# A nanobody on the aromatic face of cold shock protein CspB

The binder studied here, a nanobody, covers a patch of the bacterial cold shock protein CspB where a tryptophan and several phenylalanines lie exposed on beta strands. Loops bearing lysine, aspartate, glycine and proline border the patch, offering charges and backbone groups beside the rings.

Target sequence: MHTGTVKFFHDRKGWGFIEREGCGDAFVHFNDIEGEGYRTLARGEKVVFELVQGPKGDKAIRVARRAEA

Starting nanobody: QVQLQESGGGLVQAGGSLTLSCAVSGLTLSDYALGWFRQAPGKEREFVAAINWSGGRTYYTDSVKGRFTISRDNAKNTVFLQMNSLKPEDTAVYYCAATKAYGNYIMTDDDDYSYWGQGTQVTVSS

Structure prediction before any mutation:
């Protein structure tokens, strides 16, 4: 379980990056964002995710928005 | 202004080797990831190889794995593509491209690269 802040997300291309404190950015694809309907993220959103290491670099999967209580 | 200039292309027999170079000016290369793309006549431009800003991560399209090696020399602002065991299907115009680095993640879509060279022709005869 990892947390981060959305650095940016390209709605047309369907990918972006999640910034993590003291760690390298993680790539996110729209297919790996949890939820129904419009699978997108906004800059500055807090998210939780699982981190997977791949041949192109670190990737976030099972990405979910974290609601502030 | 930013310029990328490829060199080292030419005619080579199948099984032969070539080294492509891409001289970069107008960029601090350590802030950028570098890639090579190629375009054969009548085909779309396709990804060949990329290297992250530090040189610690490389990625290759499947058809060139084990035959091509990308490398970079940041002090000389140059990126290289060593091509070994060349095949006729490697014939194409080869393009050097640069995009701003996002940590170590490697982009493989040509739409994600901001700066491009003019291309160098590689022709592999059977």

Residues are numbered sequentially along each chain, without an antibody numbering scheme. Every structure here, and every verdict on whether binding rises, falls or holds, comes from computation rather than experiment.

At the start, the binder's CDR3 loop lies across the target's Phe8, Trp15, Phe17 and Phe27, and reaches Lys13 as well. Both CDR2 and CDR3 meet the target segment from Gly54 to Asp58. Each mutant is made from, and compared with, the best design so far, called the working design.

## 1. Tyrosine 59 to leucine

Predicted binding is unchanged when tyrosine 59 becomes leucine. In CDR2, the tyrosine rests against the target's Pro55 and Lys56. Leucine reaches only the proline, and the binder's Ile106 also stops packing against Lys56. These contacts seem to contribute little. The working design keeps tyrosine.

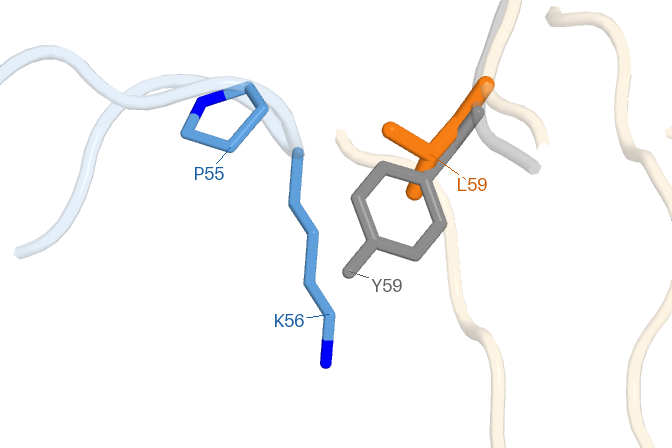
Tyrosine 59 to leucine beside Pro55 and Lys56, with the old side chain gray, the new one orange and target residues blue. Each close-up shows one of several predicted models, with close polar atoms joined by dashes; some don't hold up in repeat predictions, and the text doesn't count them.

## 2. Methionine 107 to aspartate

Changing methionine 107 to aspartate has a strongly negative predicted effect. This CDR3 methionine lies on the target's Trp15 and Phe17, whereas the mutant cannot be placed reliably on the target. A short, charged side chain probably pays heavily for shedding water against these rings. Methionine stays.

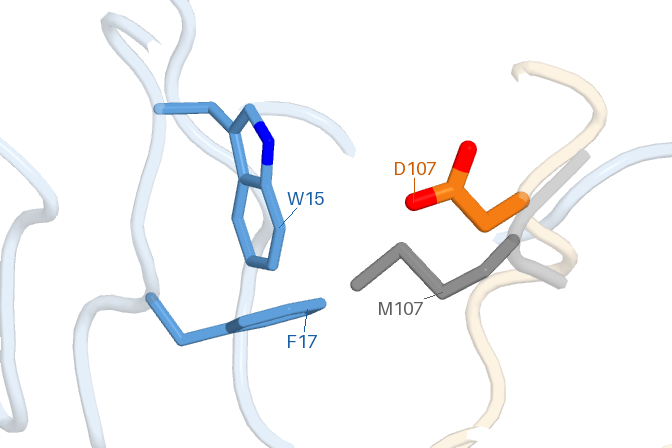
Methionine 107 to aspartate, with the target's Trp15 and Phe17.

## 3. Tyrosine 105 to methionine

The edit of tyrosine 105 to methionine is expected to reduce affinity. From CDR3, the tyrosine spans the target's Phe17, Phe27, Lys56, Gly57 and Asp58. The mutant has no dependable modelled position, but a plausible inference is that a thin, flexible chain cannot fill this space as a flat ring does. The edit is dropped.

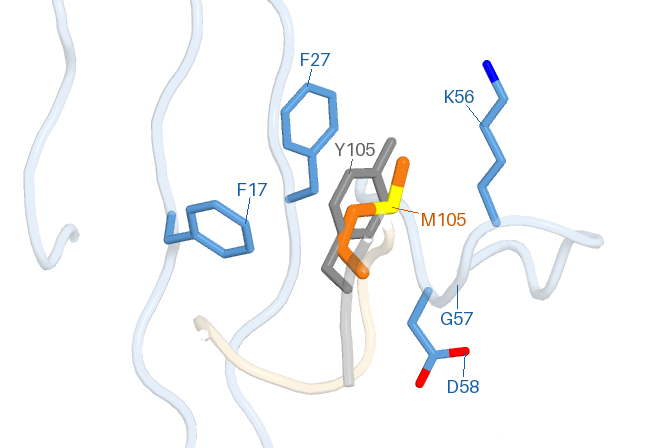
Tyrosine 105 to methionine among the target's Phe17, Phe27, Lys56, Gly57 and Asp58.

## 4. Isoleucine 106 to aspartate

Predicted binding is greatly reduced by changing isoleucine 106 to aspartate. This CDR3 residue packs against the target's Lys56, and their backbones share a hydrogen bond. Aspartate might seem a natural partner for lysine, yet no trustworthy arrangement of the complex emerges. Losing a hydrophobic side chain may unsettle the loop. Isoleucine remains.

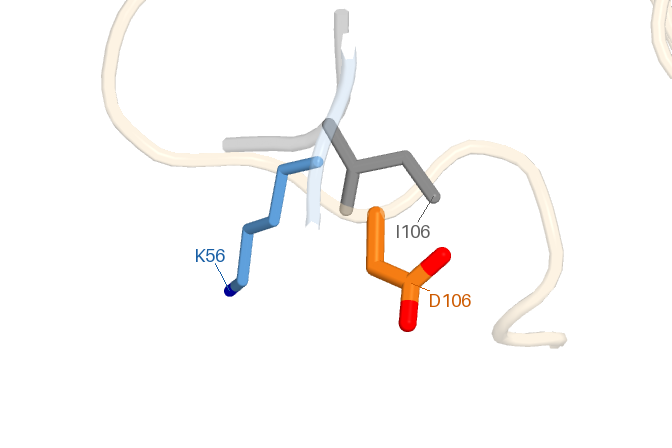
Isoleucine 106 to aspartate next to the target's Lys56.

## 5. Isoleucine 106 to threonine

Replacing isoleucine 106 with threonine also has a large negative predicted effect. How this mutant sits is uncertain, so the fate of the contacts with the target's Lys56 is unknown. Threonine is uncharged and branches like isoleucine, but is smaller and polar, which suggests that the position needs hydrophobic bulk. The working design is unaltered.

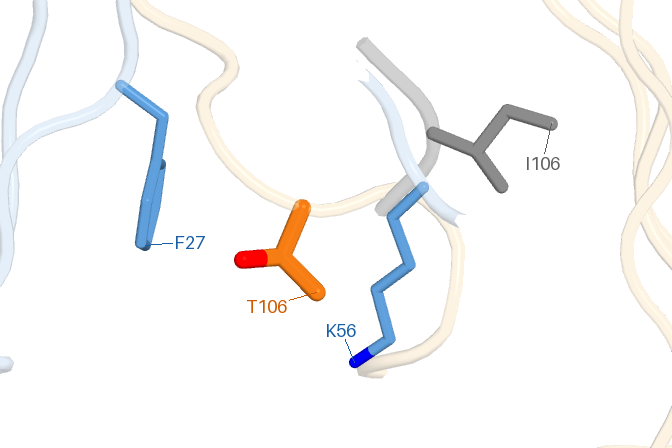
Isoleucine 106 to threonine, overlaid on the earlier design's pose, with the target's Phe27 and Lys56.

## 6. Threonine 108 to valine

With threonine 108 changed to valine, predicted binding holds steady. The CDR3 threonine packs against the target's Lys56 and hydrogen bonds to it. Valine, similar in shape but without a hydroxyl, only grazes the lysine. The bond may be worth little because water can supply a substitute. Threonine is retained.

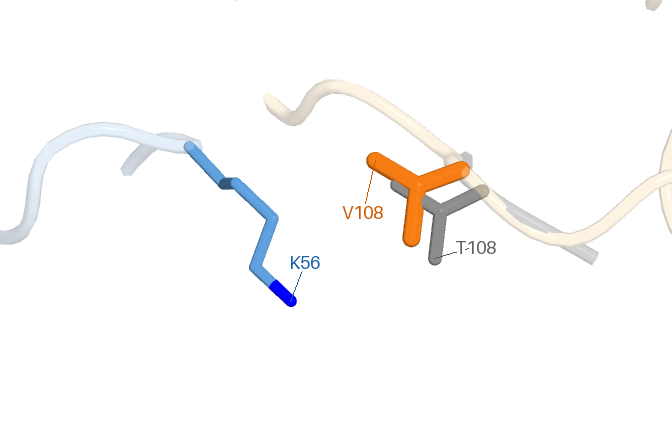
Threonine 108 to valine near the target's Lys56.

## 7. Aspartate 111 to serine

The predicted effect of aspartate 111 to serine is neutral. Both residues make a backbone hydrogen bond from CDR3 to the target's Lys13. A main-chain interaction can survive a change of side chain, and the negative charge here appears dispensable. With nothing gained, aspartate stays.

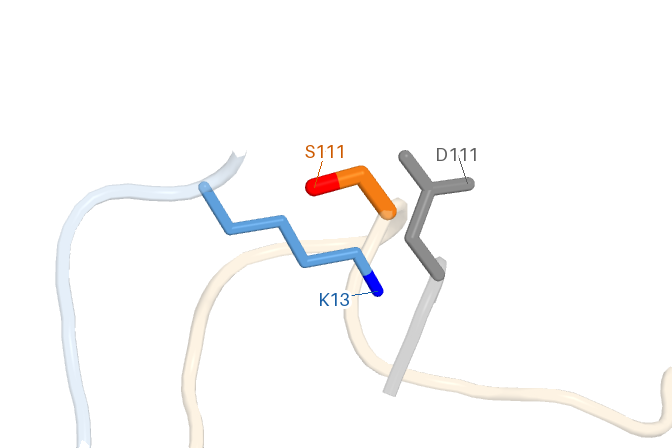
Aspartate 111 to serine beside the target's Lys13.

## 8. Tyrosine 102 to serine

Changing tyrosine 102 to serine leaves predicted binding about the same. The CDR3 ring lies on the target's Phe8 and Phe17, while serine touches Lys7 and hydrogen bonds to Asp25.

Nearby, the binder's Thr99, Lys100 and Ala101 gain contacts with the target's Trp15, His10 and Phe17, respectively, and the binder's Tyr105 leaves the target's Asp58. This rearrangement may compensate for the missing ring. The edit is not carried forward.

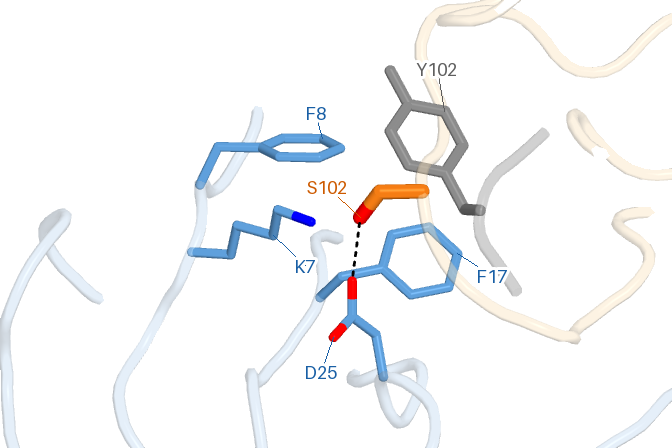
Tyrosine 102 to serine, with the target's Lys7, Phe8, Phe17 and Asp25.

## 9. Aspartate 112 to tyrosine

Aspartate 112 to tyrosine is expected to leave affinity much as it is. The CDR3 aspartate forms a salt bridge with the target's Lys13 and leans on Trp15. Tyrosine gives up the bridge but packs against both Trp15 and Phe27, apparently an even trade of charge pairing for aromatic contact. Aspartate is kept.

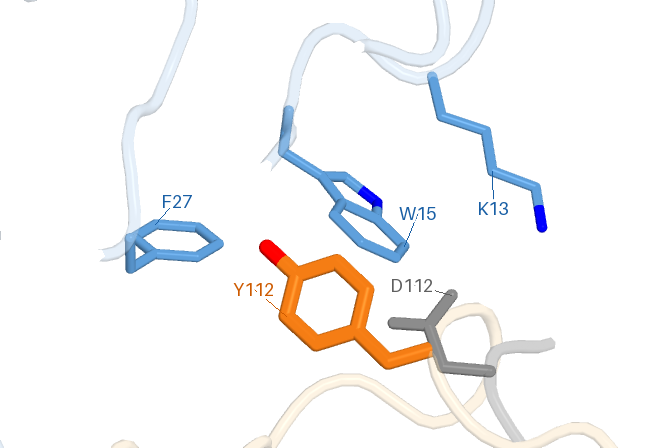
Aspartate 112 to tyrosine near the target's Lys13, Trp15 and Phe27.

## 10. Isoleucine 106 to phenylalanine

Predicted binding is unchanged by isoleucine 106 to phenylalanine. The new residue preserves both the backbone hydrogen bond and the packing with the target's Lys56. The binder's Arg57 and Tyr105 lose packing against the target's Gly57 and Asp58, respectively, at no evident cost. Set beside aspartate and threonine, this suggests that hydrophobicity matters more than exact shape. Isoleucine stays.

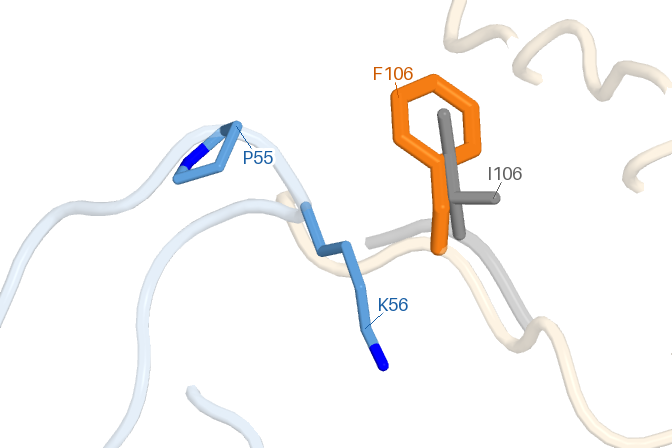
Isoleucine 106 to phenylalanine alongside the target's Pro55 and Lys56.

## 11. Isoleucine 106 to histidine

Changing isoleucine 106 to histidine is expected to reduce affinity sharply. Isoleucine's contacts with the target's Lys56 give way to a complex too uncertain to interpret. Histidine has a ring, like phenylalanine, but a polar one. The likeliest reading of these substitutions is that the position needs a sizeable nonpolar side chain. The edit is discarded.

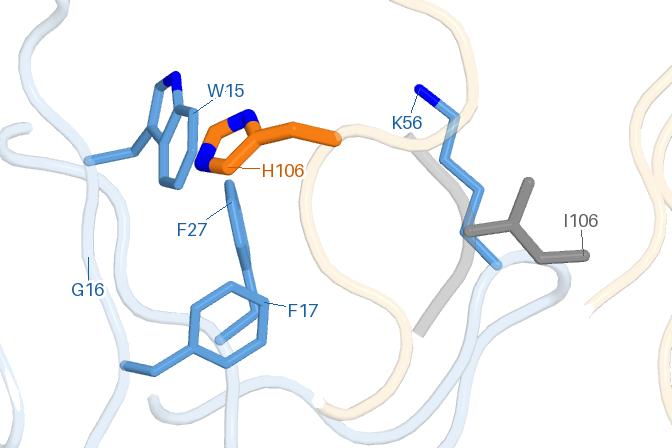
Isoleucine 106 to histidine, superimposed on the earlier design's pose, with the target's Trp15, Gly16, Phe17, Phe27 and Lys56.

## 12. Tyrosine 105 to tryptophan

Predicted binding is greatly improved by tyrosine 105 to tryptophan. The larger ring system keeps tyrosine's contacts with the target's Phe17, Phe27, Lys56, Gly57 and Asp58, and extends to Lys59. The binder's Asn104 now settles against the target's Gly57 and Asp58, although its Ile106 stops packing on Lys56.

The order from methionine through tyrosine to tryptophan suggests that this site rewards a broad aromatic surface, able to cover both the phenylalanines and the adjoining loop. This mutant becomes the working design.

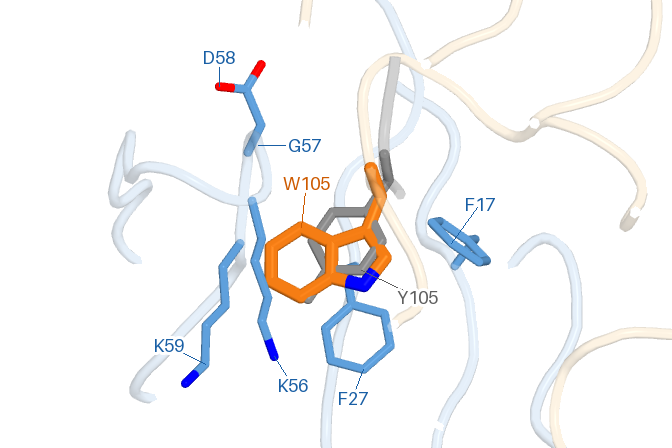
Tyrosine 105 to tryptophan among the target's Phe17, Phe27, Lys56, Gly57, Asp58 and Lys59.

## 13. Tyrosine 102 to valine

Tyrosine 102 to valine has a strongly negative predicted effect. The tyrosine now covers the target's Lys7, Phe8 and Phe17, of which valine retains only Phe17. The binder's Ile106 regains packing with the target's Lys56, but Asn104 loses its packing on the target's Gly57 and Asp58 and its bond to the Asp58 backbone.

Serine was tolerated here, perhaps through a hydrogen bond that valine cannot make. However, serine was tried before Trp105 was introduced, so the comparison is imperfect. Tyrosine remains.

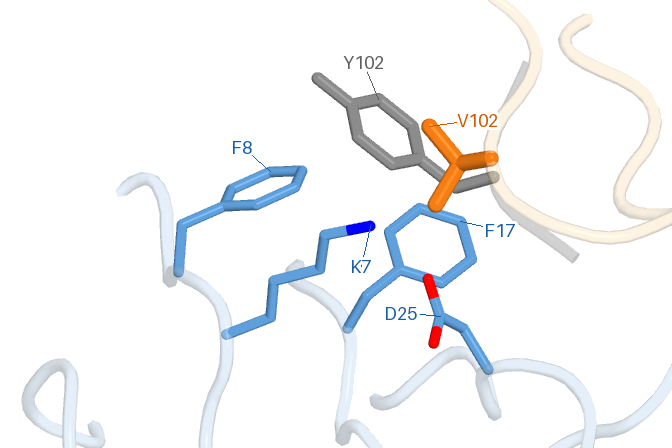
Tyrosine 102 to valine, with the target's Lys7, Phe8, Phe17 and Asp25.

## 14. Methionine 107 to glutamine

Predicted binding stays level when methionine 107 becomes glutamine. In the working design, methionine contacts the target's Trp15, Phe17 and Phe27, while glutamine touches only Trp15. Some polarity is thus acceptable, at least alongside the binder's Trp105, and the earlier trouble with aspartate may reflect its charge or shorter reach. Methionine is retained.

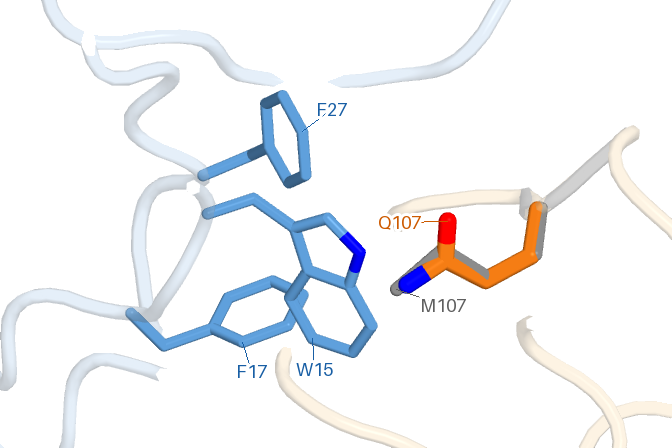
Methionine 107 to glutamine against the target's Trp15, Phe17 and Phe27.

## 15. Tyrosine 59 to phenylalanine

The edit of tyrosine 59 to phenylalanine has no appreciable predicted effect. Either ring packs against the target's Pro55 and Lys56, so the hydroxyl seems unnecessary. Together with the leucine mutant, this points to an undemanding hydrophobic contact. The working design keeps tyrosine.

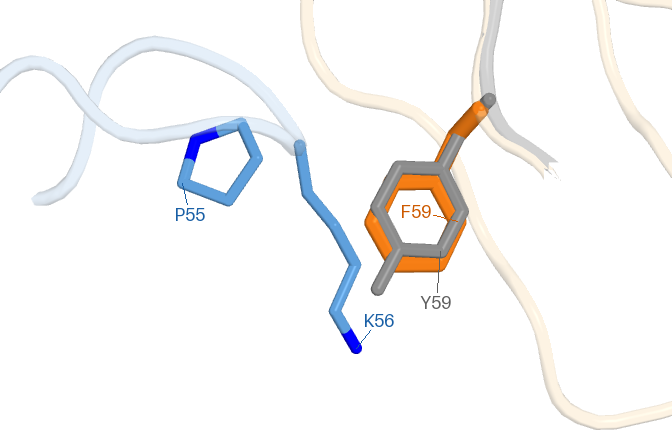
Tyrosine 59 to phenylalanine beside the target's Pro55 and Lys56.

## 16. Asparagine 52 to leucine

Asparagine 52 to leucine is expected to enhance affinity. Neither side chain at this CDR2 position makes a persistent contact with the target, so the contacts do not explain the gain. Leucine might support the binder's own loops, though that is conjecture. The edit joins Trp105 in the working design.

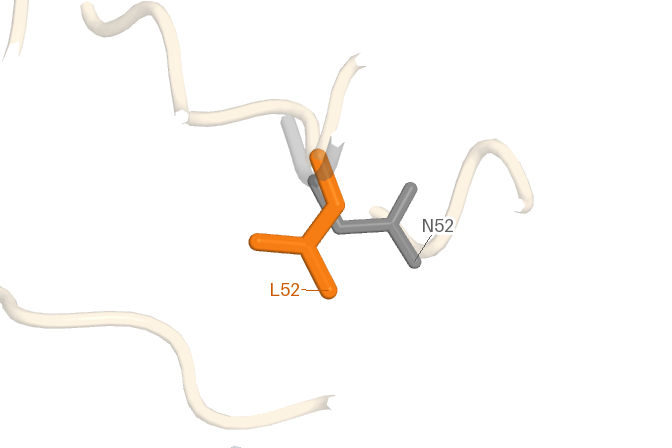
Asparagine 52 to leucine, with no target residue near enough to be drawn.

## 17. Asparagine 104 to glycine

Predicted binding is much reduced by asparagine 104 to glycine. This CDR3 asparagine packs against the target's Gly57 and Asp58, and hydrogen bonds to both the backbone and side chain of Asp58. Glycine merely brushes Lys56 and Gly57.

The binder's Arg57 also loses its bonds to the target backbone at Gly54 and Pro55, although Ile106 again packs on the target's Lys56. Removing a polar anchor while adding flexibility probably loosens the hold on this whole loop. Asparagine stays.

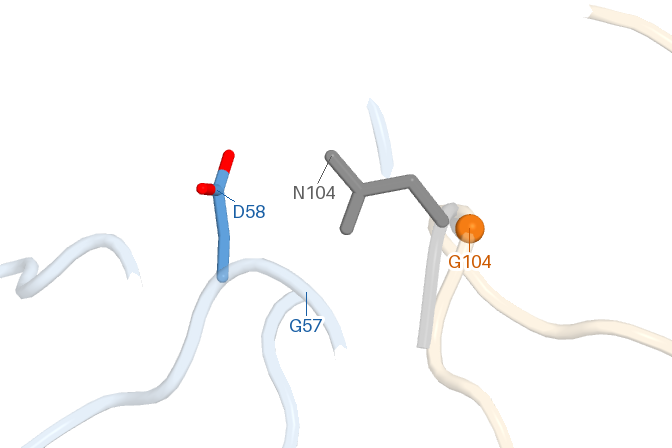
Asparagine 104 to glycine next to the target's Gly57 and Asp58.

## 18. Glycine 103 to lysine

Changing glycine 103 to lysine has a large negative predicted effect. Both residues make only glancing contact from CDR3 with the target's Gly24 and Asp25, and lysine forms no salt bridge.

The binder's Arg57 and Ile106 gain packing on the target's Lys56. However, Arg57 loses its bond to the target's Pro55 backbone, and the binder's Asn104 loses its packing on Gly57 and its bond to the Asp58 backbone. Glycine may permit a loop shape that lysine disturbs. The edit is dropped.

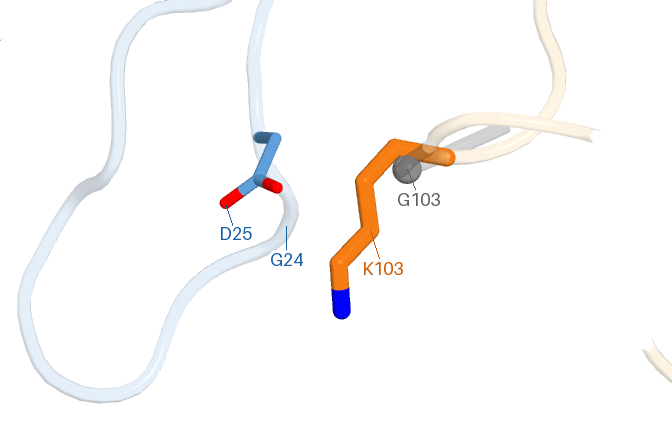
Glycine 103 to lysine near the target's Gly24 and Asp25.

## The resulting design

The best design carries tyrosine 105 to tryptophan and asparagine 52 to leucine. Its predicted binding is greatly improved over the start, and its interface is modelled with confidence.

Final sequence: QVQLQESGGGLVQAGGSLTLSCAVSGLTLSDYALGWFRQAPGKEREFVAAILWSGGRTYYTDSVKGRFTISRDNAKNTVFLQMNSLKPEDTAVYYCAATKAYGNWIMTDDDDYSYWGQGTQVTVSS

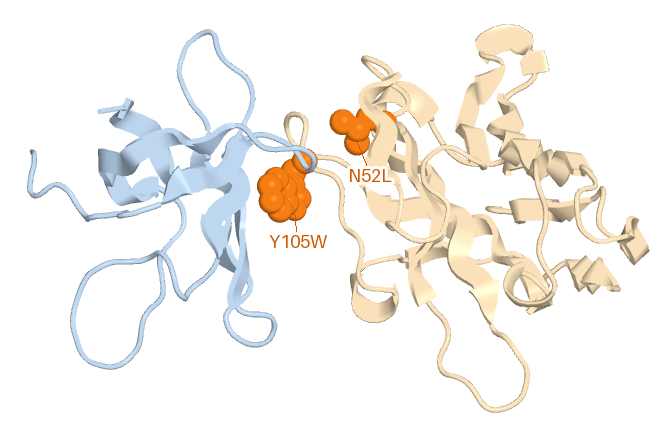
The whole final complex, with the target pale blue, the binder pale orange and the side chains that differ from the start as orange spheres.

## What CspB wants from a binder

The predictions favor an interface built on binder positions 102 to 107. At its center, a broad aromatic side chain at 105, best of all tryptophan, joins the target's Phe17 and Phe27 to the stretch from Lys56 to Lys59. Asparagine at 104 anchors the target's Asp58, and tyrosine at 102 covers Lys7, Phe8 and Phe17. Glycine is preferred at 103, isoleucine or phenylalanine at 106, and a long, uncharged side chain at 107 against the target's Trp15. Leucine is favored at binder position 52 without steady target contact.

Binder positions 59, 108, 111 and 112 tolerate the substitutions tried, even some that remove a hydrogen bond or salt bridge. The predictions argue against valine at 102, lysine at 103, glycine at 104, methionine at 105, polar or charged residues at 106, and aspartate at 107.